The target is a DUF3297 family protein from Burkholderiales.

Target sequence: MNDTTPATPPTERPALPDRLSTDPRSPYHVAAVFEHAIGIRLNGKERFDVEEYCLSEGWVKVPSGKTLDRKGQPLLIQLKGKVEAFYR

Starting binder sequence: MSVREFERIVRRIVRRYGMEPEYVDVFVELYREEGDAVFPMGAIEDQVREFARVNGLADLFAEQ

Co-folded model of the target and the binder:
């Protein structure tokens, strides 16, 4: 459905960005991507807990377990490696 | 590397950076779950520094 925008070739799925965050408040959040099912692999192993990735820098950010910081927010850890992002 | 050896290393790093001692337990739990994938030998301190940066703890490092 494309009623109000200039005509472009139909692309149901935008190209996956180099860096993407699940946080809607992040500047790296791209809502159109999340209209589709996405998979993330780190070093060839799929992960389901990725909150942000960067392909060119080669990292993902995941929760570091159940531990919260002093403000009650989940602690994150960056895992470096070969990152692949794909639509299912 | 054993979990005991890992704990000794990160406890020293946590003390050096003035981090709260409960972060040792966080790192040990991560090591039990992820092992060398998260904390490669030779890069343990780098990962602790990155953890601090990601979680807003970078002010603990006196390099500014």

Every structure and binding outcome described here is a computational prediction, and none comes from an assay.

Round 1. What does E22R, a charge reversal in the binder's second helix, do to the starting design?

Prediction: Predicted affinity is essentially unchanged. The calculation cannot place the binder reliably on the target with either glutamate or arginine here, so there are no trustworthy contacts to compare. The starting design remains the reference, the best design so far, on which the next substitution is made.

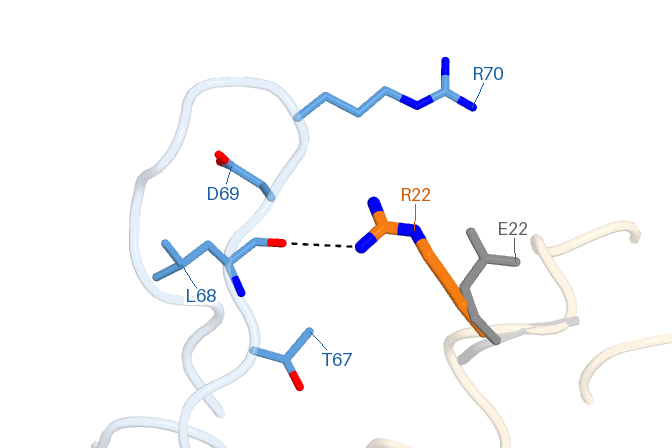
E22R near the target's T67, L68, D69 and R70, with the old side chain in gray, the new one in orange and target residues in blue. Each close-up shows one of several predicted models, with close polar atoms joined by dashes; the discussion ignores those that don't recur across predictions.

Round 2. How does the binder respond to Q47K and E50Y, both in its third helix?

Prediction: The pair is disfavored by the calculation. It adds a positive charge and replaces a negative one with an aromatic ring, but the binding position is uncertain both before and after, so contacts cannot explain the decline. Neither substitution is kept.

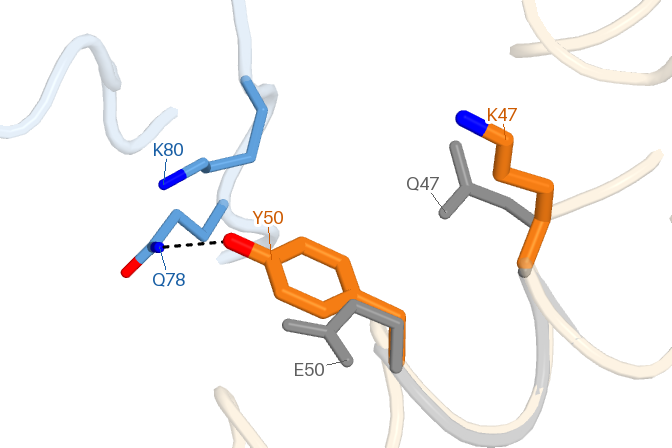
Q47K and E50Y with the target's Q78 and K80, the old binder overlaid on the new pose.

Round 3. What follows from V38A, which shortens a side chain in the loop between the second and third helices?

Prediction: Predicted affinity increases. The binder now has a credible placement, with its A38 just grazing the target's L79. So light a contact is unlikely to account for the gain; perhaps removing the branched valine lets the loop settle against the target. The V38A design becomes the reference.

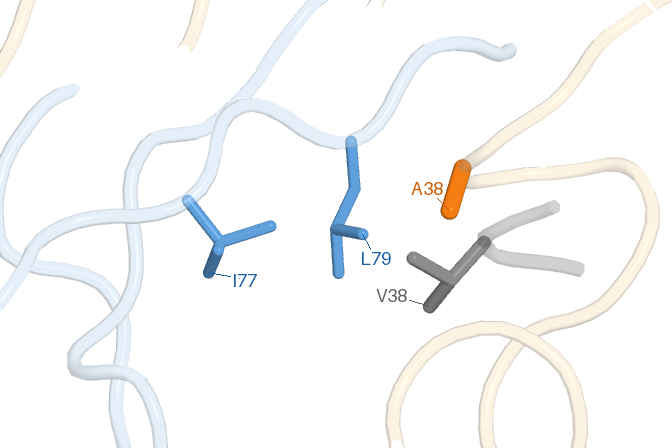
V38A beside the target's I77 and L79.

Round 4. What happens when E22R is combined with V54I in the third helix?

Prediction: This design is expected to be a much stronger binder. Where the binder's E22 had no lasting contact, R22 hydrogen-bonds to the backbone of the target's L68, something a long, hydrogen-donating side chain is well suited to do. The binder's I54 rests against the target's K61 and L76, as valine did, with slightly more nonpolar bulk. A salt bridge from the binder's E20 to the target's R70 is lost.

Arginine made no difference in round 1, but it may need an already seated binder to be useful. The gain cannot be divided between the two substitutions, and both enter the reference.

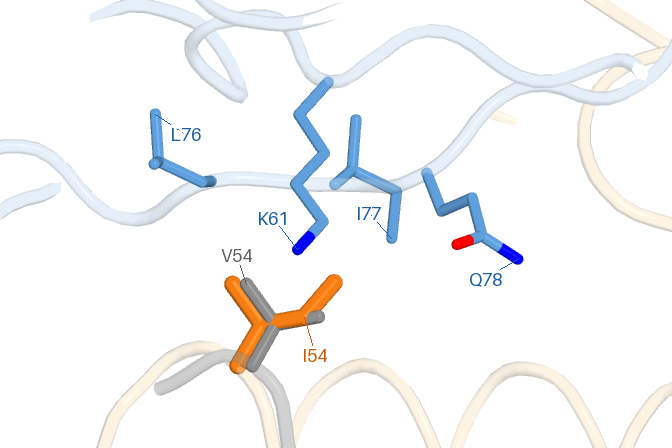
V54I with the target's K61, L76, I77 and Q78.

Round 5. How does the reference fare with R22S and E50Y?

Prediction: Predicted affinity is lower. Serine at binder position 22 loses the hydrogen bond to the target's L68 backbone, and the neighboring Y23 leaves the target's L75. The binder's Y50 keeps glutamate's contact with the target's Q78 and adds a hydrogen bond to it, while binder residues L30 and F51 pick up the target's S64 and L76, respectively. These additions may not make up for the loosened second helix, though either substitution could be responsible. The reference stands.

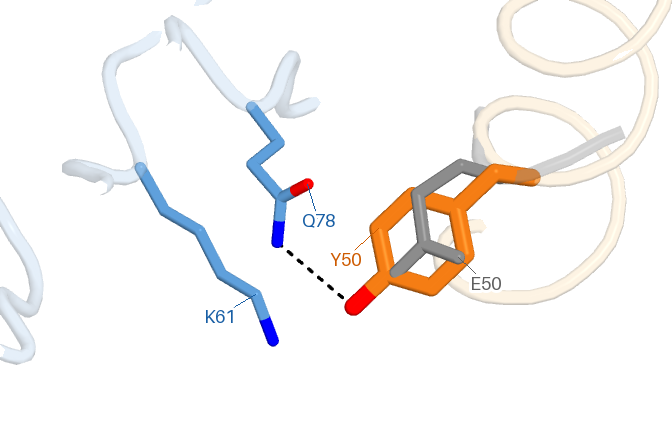
E50Y next to the target's K61 and Q78.

Round 6. What is the effect of Y23P and E34I, at opposite ends of the second helix?

Prediction: The binder is predicted to bind far worse, and its placement becomes unreliable. In the reference, its Y23 lies against the target's L75, while its E34 forms a salt bridge with the target's R47 and contacts L79. Proline removes the aromatic ring and constrains the backbone, and isoleucine cannot pair with a charge. Either could be costly, and both are discarded.

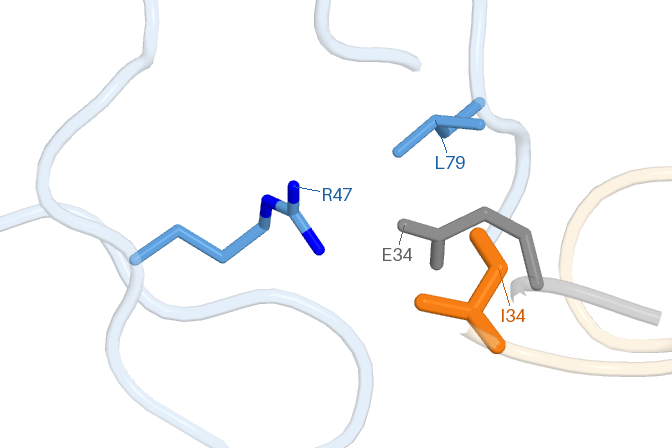
E34I with the target's R47 and L79.

Round 7. What comes of F27H in the second helix together with A37R in the loop after it?

Prediction: Predicted affinity decreases sharply. The binder's F27 brushed the target's I77, whereas the more polar histidine makes no persistent contact. The binder's R37 retains the main-chain hydrogen bond to the target's K80 and also reaches L42, but the binder's P40 comes away from K80. A crowded loop or a poorer nonpolar surface could each explain the result. Neither change is carried forward.

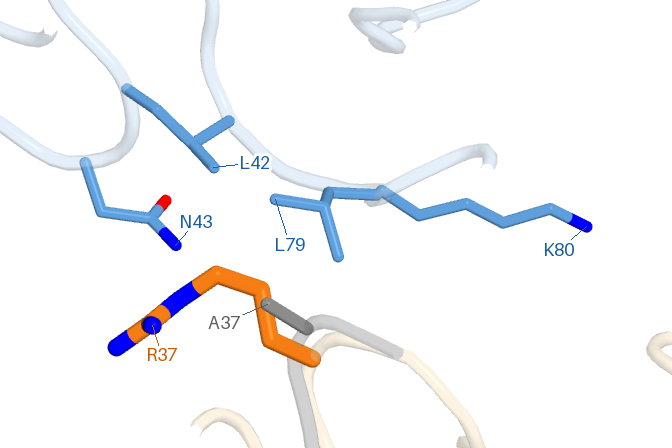
A37R among the target's L42, N43, L79 and K80.

Round 8. What does a larger aromatic side chain, Y23W, do in the second helix?

Prediction: The calculation disfavors it. Tryptophan sits against the target's L75 as tyrosine did, and the binder's L30 and F51 gain contacts with the target's S64 and L76. However, the binder's R22 loses its hydrogen bond to the target's L68, and its E50 parts from the target's Q78. The bigger ring seems to keep its own contact at the expense of the fit elsewhere, so tyrosine stays.

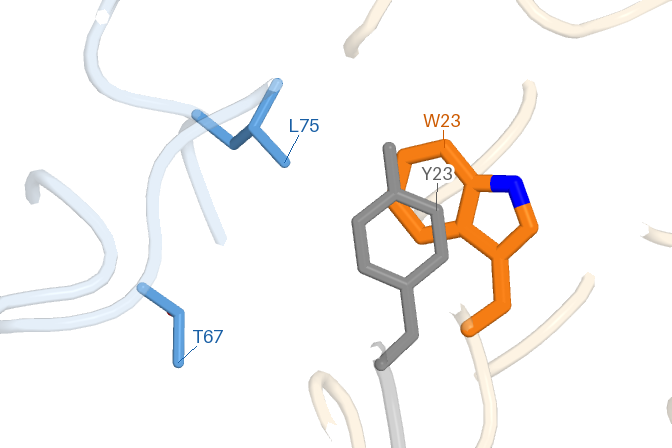
Y23W beside the target's T67 and L75.

Round 9. How do R22T and, in the third helix, N55K affect the design?

Prediction: Predicted affinity is much lower. Like serine, threonine at binder position 22 fails to hold the target's L68 backbone. The binder's K55 still touches the target's L75 and gains a salt bridge with D69, but gives up asparagine's hydrogen bond to the L76 backbone. The binder's Y23 and I54 also lose the target's L75 and K61, respectively. A new charge pair appears to be poor compensation for the lost backbone bonds, and the pair is dropped.

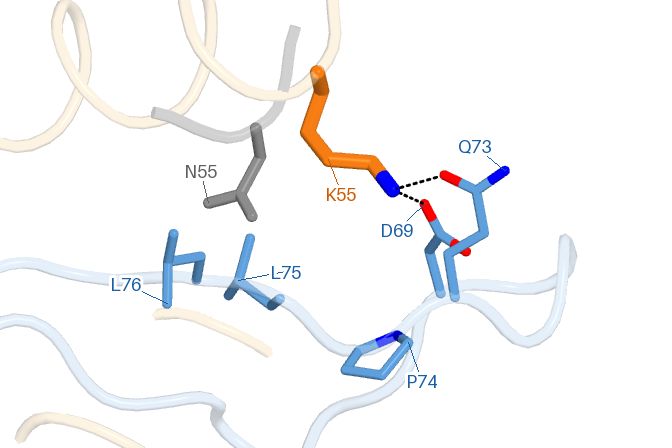
N55K with the target's D69, L75 and L76.

Round 10. Does the charge reversal D25R in the second helix alter binding?

Prediction: Predicted affinity stays about level. Neither aspartate nor arginine at this binder position engages the target consistently, which probably explains why the charge matters so little. The reference keeps D25.

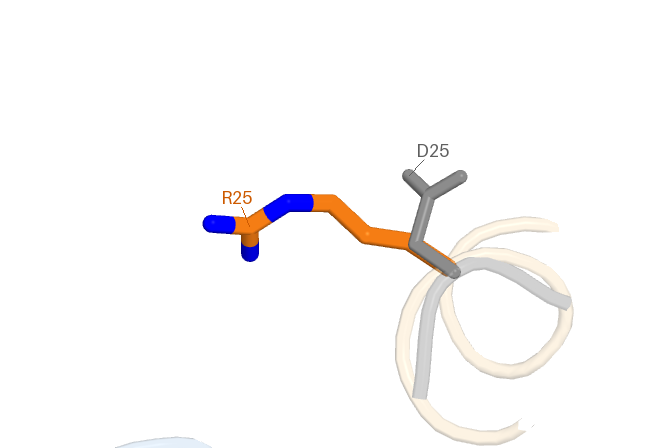
D25R, with no target residue near enough to be drawn.

Round 11. What does E34M do at the end of the second helix?

Prediction: The result is expected to be a far weaker binder. Methionine preserves the contact with the target's L79, which the binder's L30 now touches too, but the salt bridge with the target's R47 is gone. The binder's A37 and P40 both release the target's K80. As with the isoleucine tried in round 6, a nonpolar side chain cannot complement arginine, and this single substitution suggests that the negative charge helps hold the adjoining loop in place. E34 is retained.

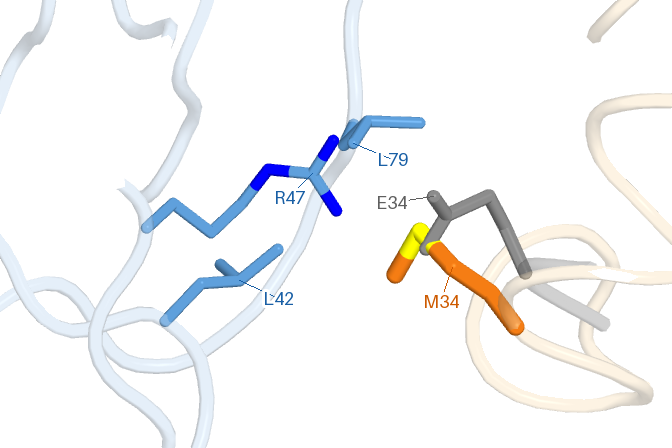
E34M near the target's L42, R47 and L79.

Round 12. What happens with A37I in the loop and F51M in the third helix?

Prediction: This combination is strongly disfavored by the calculation. The binder's I37 only skims the target's L42, N43 and L79, and lacks alanine's main-chain hydrogen bond to K80. The binder's P40 also loses the target's K80, as it did with arginine at position 37, hinting that bulk there displaces the loop. Meanwhile, the binder's F51 spanned the target's L75 and I77, but the slimmer methionine reaches only I77. The cost cannot be assigned to one substitution, and the reference is unchanged.

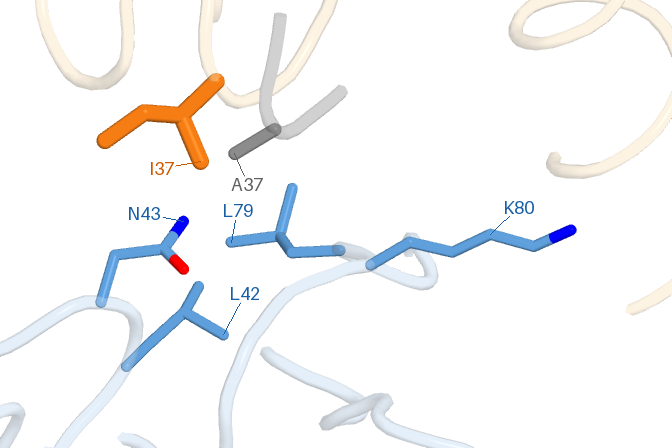
A37I with the target's L42, N43, L79 and K80.

Round 13. What is the outcome of L30A in the second helix plus D46E in the third?

Prediction: Predicted affinity is higher. The binder's L30 pressed against the target's I77, which alanine only grazes. The binder's E46 comes just within reach of the target's K80, where the shorter aspartate had no regular partner, and its F51 gains contact with the target's L76. Less bulk at position 30 may let the helices seat differently, and the longer acid may benefit from the nearby lysine, but these modest changes do not settle the cause. Both substitutions join the reference.

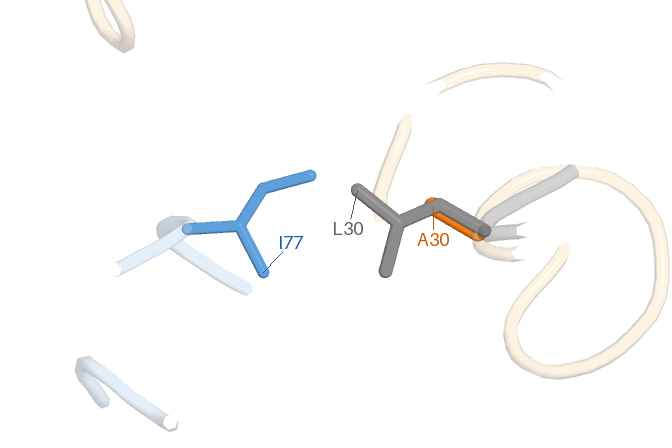
L30A beside the target's I77.

Round 14. How does I54E, replacing a nonpolar side chain with an acidic one in the third helix, affect binding?

Prediction: The design is predicted to bind better. Glutamate's carbon chain keeps the contacts with the target's K61 and L76, while its carboxylate adds a salt bridge to K61. That ability to serve both a nonpolar surface and a charge, which valine and isoleucine lack, is a plausible source of the gain.

The binder also shifts. Its V26 and F27 settle onto the target's I77, and its E29 hydrogen-bonds to the target's G65 backbone. In exchange, the binder's E34 and Q47 leave the target's L79 and I77, and its A37 loses the backbone bond to the target's K80. This design becomes the reference.

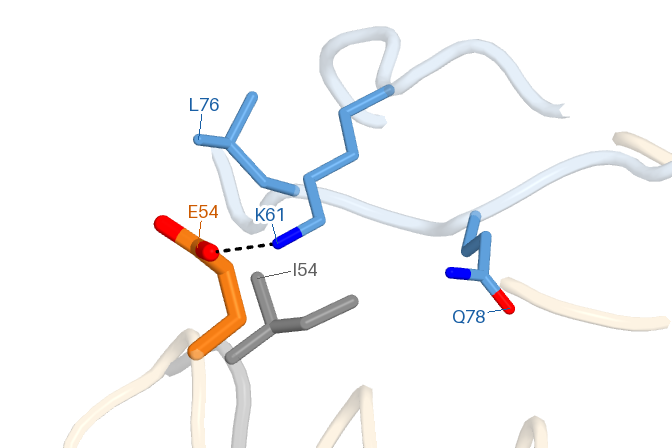
I54E with the target's K61, L76 and Q78.

Round 15. What does N55D, exchanging an amide for an acid of similar size, do in the third helix?

Prediction: Predicted affinity decreases greatly. The binder's N55 lay against the target's L75 and hydrogen-bonded to the L76 backbone, whereas aspartate has only a faint contact with L76. Its charged side chain cannot donate a hydrogen bond, which may be the key difference. The binder moves, regaining its E34 and A37 contacts with the target's L79 and K80, but its V26, E29 and E33 lose their holds on the target's I77, G65 and K45. Asparagine stays.

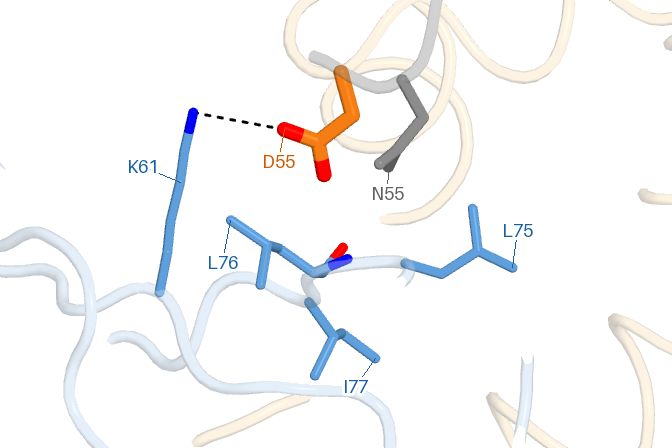
N55D with the target's K61, L75, L76 and I77.

Round 16. How does the binder fare with Y23S in its second helix?

Prediction: It is predicted to bind much worse. Serine loses tyrosine's contact with the target's L75, and the binder shifts. Its R22 lets go of the target's L68, and its V26 leaves the target's S64 and I77. New contacts from binder residues E34, A37 and N55 to the target's L79, K80 and L76 do not appear to compensate. Together with the tryptophan result, this suggests that the site needs a ring of about tyrosine's size. Y23 is kept.

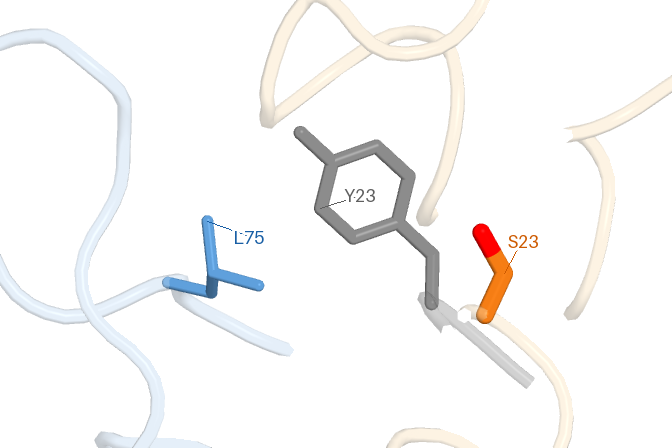
Y23S beside the target's L75.

Round 17. What results from E29H in the second helix and N55I in the third?

Prediction: A much weaker binder is expected. Histidine at binder position 29 loses the hydrogen bond to the target's G65 backbone. The binder's I55 stays against the target's L75, but its nonpolar side chain cannot bond to the L76 backbone, an interaction also missing with lysine and aspartate. Binder residues V26, E50 and E54 lose the target's S64, Q78 and L76, respectively. Either broken hydrogen bond could contribute, and neither substitution is adopted.

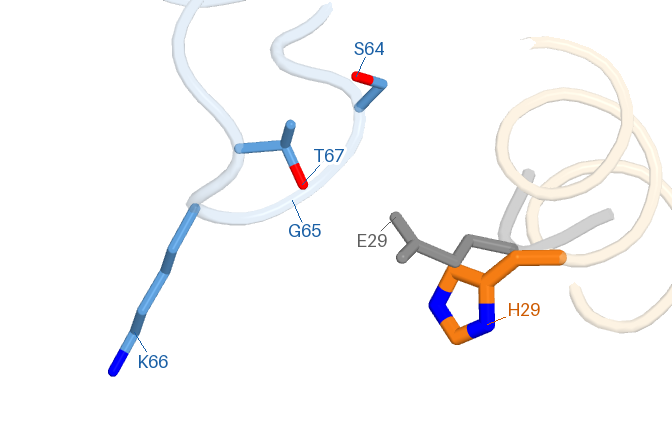
E29H near the target's S64, G65, K66 and T67.

Round 18. What do V26I and E33K, both in the second helix, do to the design?

Prediction: Predicted affinity decreases. The binder's V26 fitted among the target's S64, T67 and I77, but the larger isoleucine touches only T67. The binder's E33 had a backbone hydrogen bond with the target's K45 and a salt bridge with R47; lysine makes neither and could be repelled by these positive residues. The binder's E34 trades its salt bridge with the target's K45 for contact with L79, and its R22 and E29 lose their bonds to the target's backbone. Crowding and charge are both possible causes, and the reference stands.

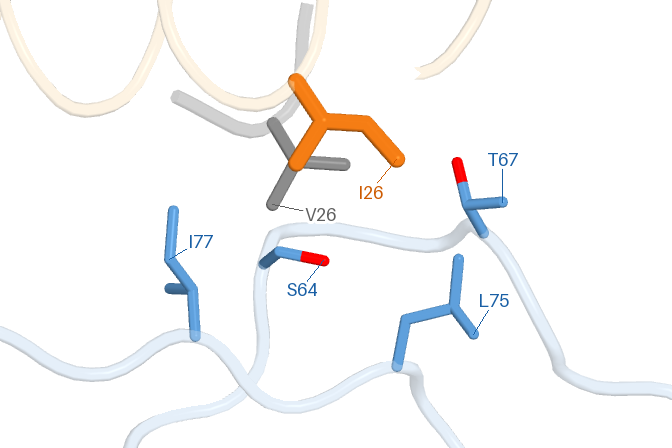
V26I among the target's S64, T67, L75 and I77.

Round 19. What happens with V26H alone?

Prediction: The calculation strongly disfavors it. Histidine touches the target's S64 and T67 but contacts L75 in place of I77, and the binder shifts. Its E34 and A37 regain the target's L79 and K80, while its F27, E29 and E33 lose the target's I77, G65 and K45. Both larger side chains tried at position 26 lose the target's I77, which suggests a recess suited to compact valine. The substitution is not kept.

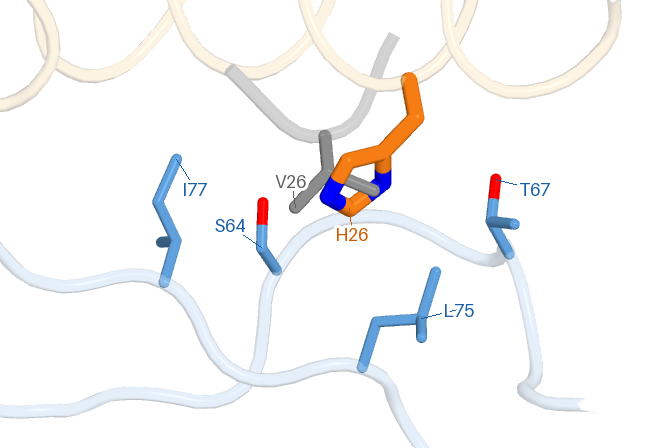
V26H with the target's S64, T67, L75 and I77.

The best design overall is the reference from round 14, which differs from the start by E22R, L30A, V38A, D46E and V54E. Its predicted affinity is much higher than the starting design's, and its interface is modelled with confidence.

Final binder sequence: MSVREFERIVRRIVRRYGMEPRYVDVFVEAYREEGDAAFPMGAIEEQVREFARENGLADLFAEQ

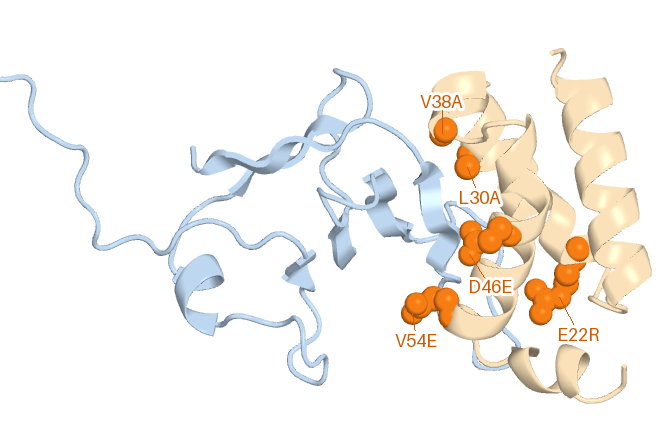
The whole final complex, with the target in pale blue, the binder in pale orange and the side chains that differ from the start as orange spheres.

The predictions favor a binder that covers the target's L75 to L79 strand with well-fitted nonpolar and aromatic side chains. The binder's Y23 lies on L75, its V26 and F27 on I77, its F39 on I77 and L79, and its F51 across L75, L76 and I77. Size matters: tyrosine is preferred to tryptophan or serine at binder position 23, and valine to histidine at 26. In the loop, alanine is favored over valine at 38, where the final binder contacts the target's L79 and bonds main chain to main chain with K80.

Around this patch, the predictions favor acidic side chains facing the target's positive charges. The binder's E33 and E34 meet the target's K45 and R47, its E50 and E54 meet K61, its E46 meets K80, and its E20 meets R70. Single substitutions support this most directly at positions 34 and 54. Hydrogen bonds to the target's backbone complete the interface, from the binder's R22 to L68, E29 to G65, Q47 to Q78 and N55 to L76.

The calculations argue against replacing N55, removing the charge at 34 or enlarging position 26. Short side chains at 22 and bulky ones at 37 also look best avoided, though they were tried only alongside other substitutions. Several disfavored designs gain new contacts, so a substitution is best judged by what it does to the fit of the whole binder.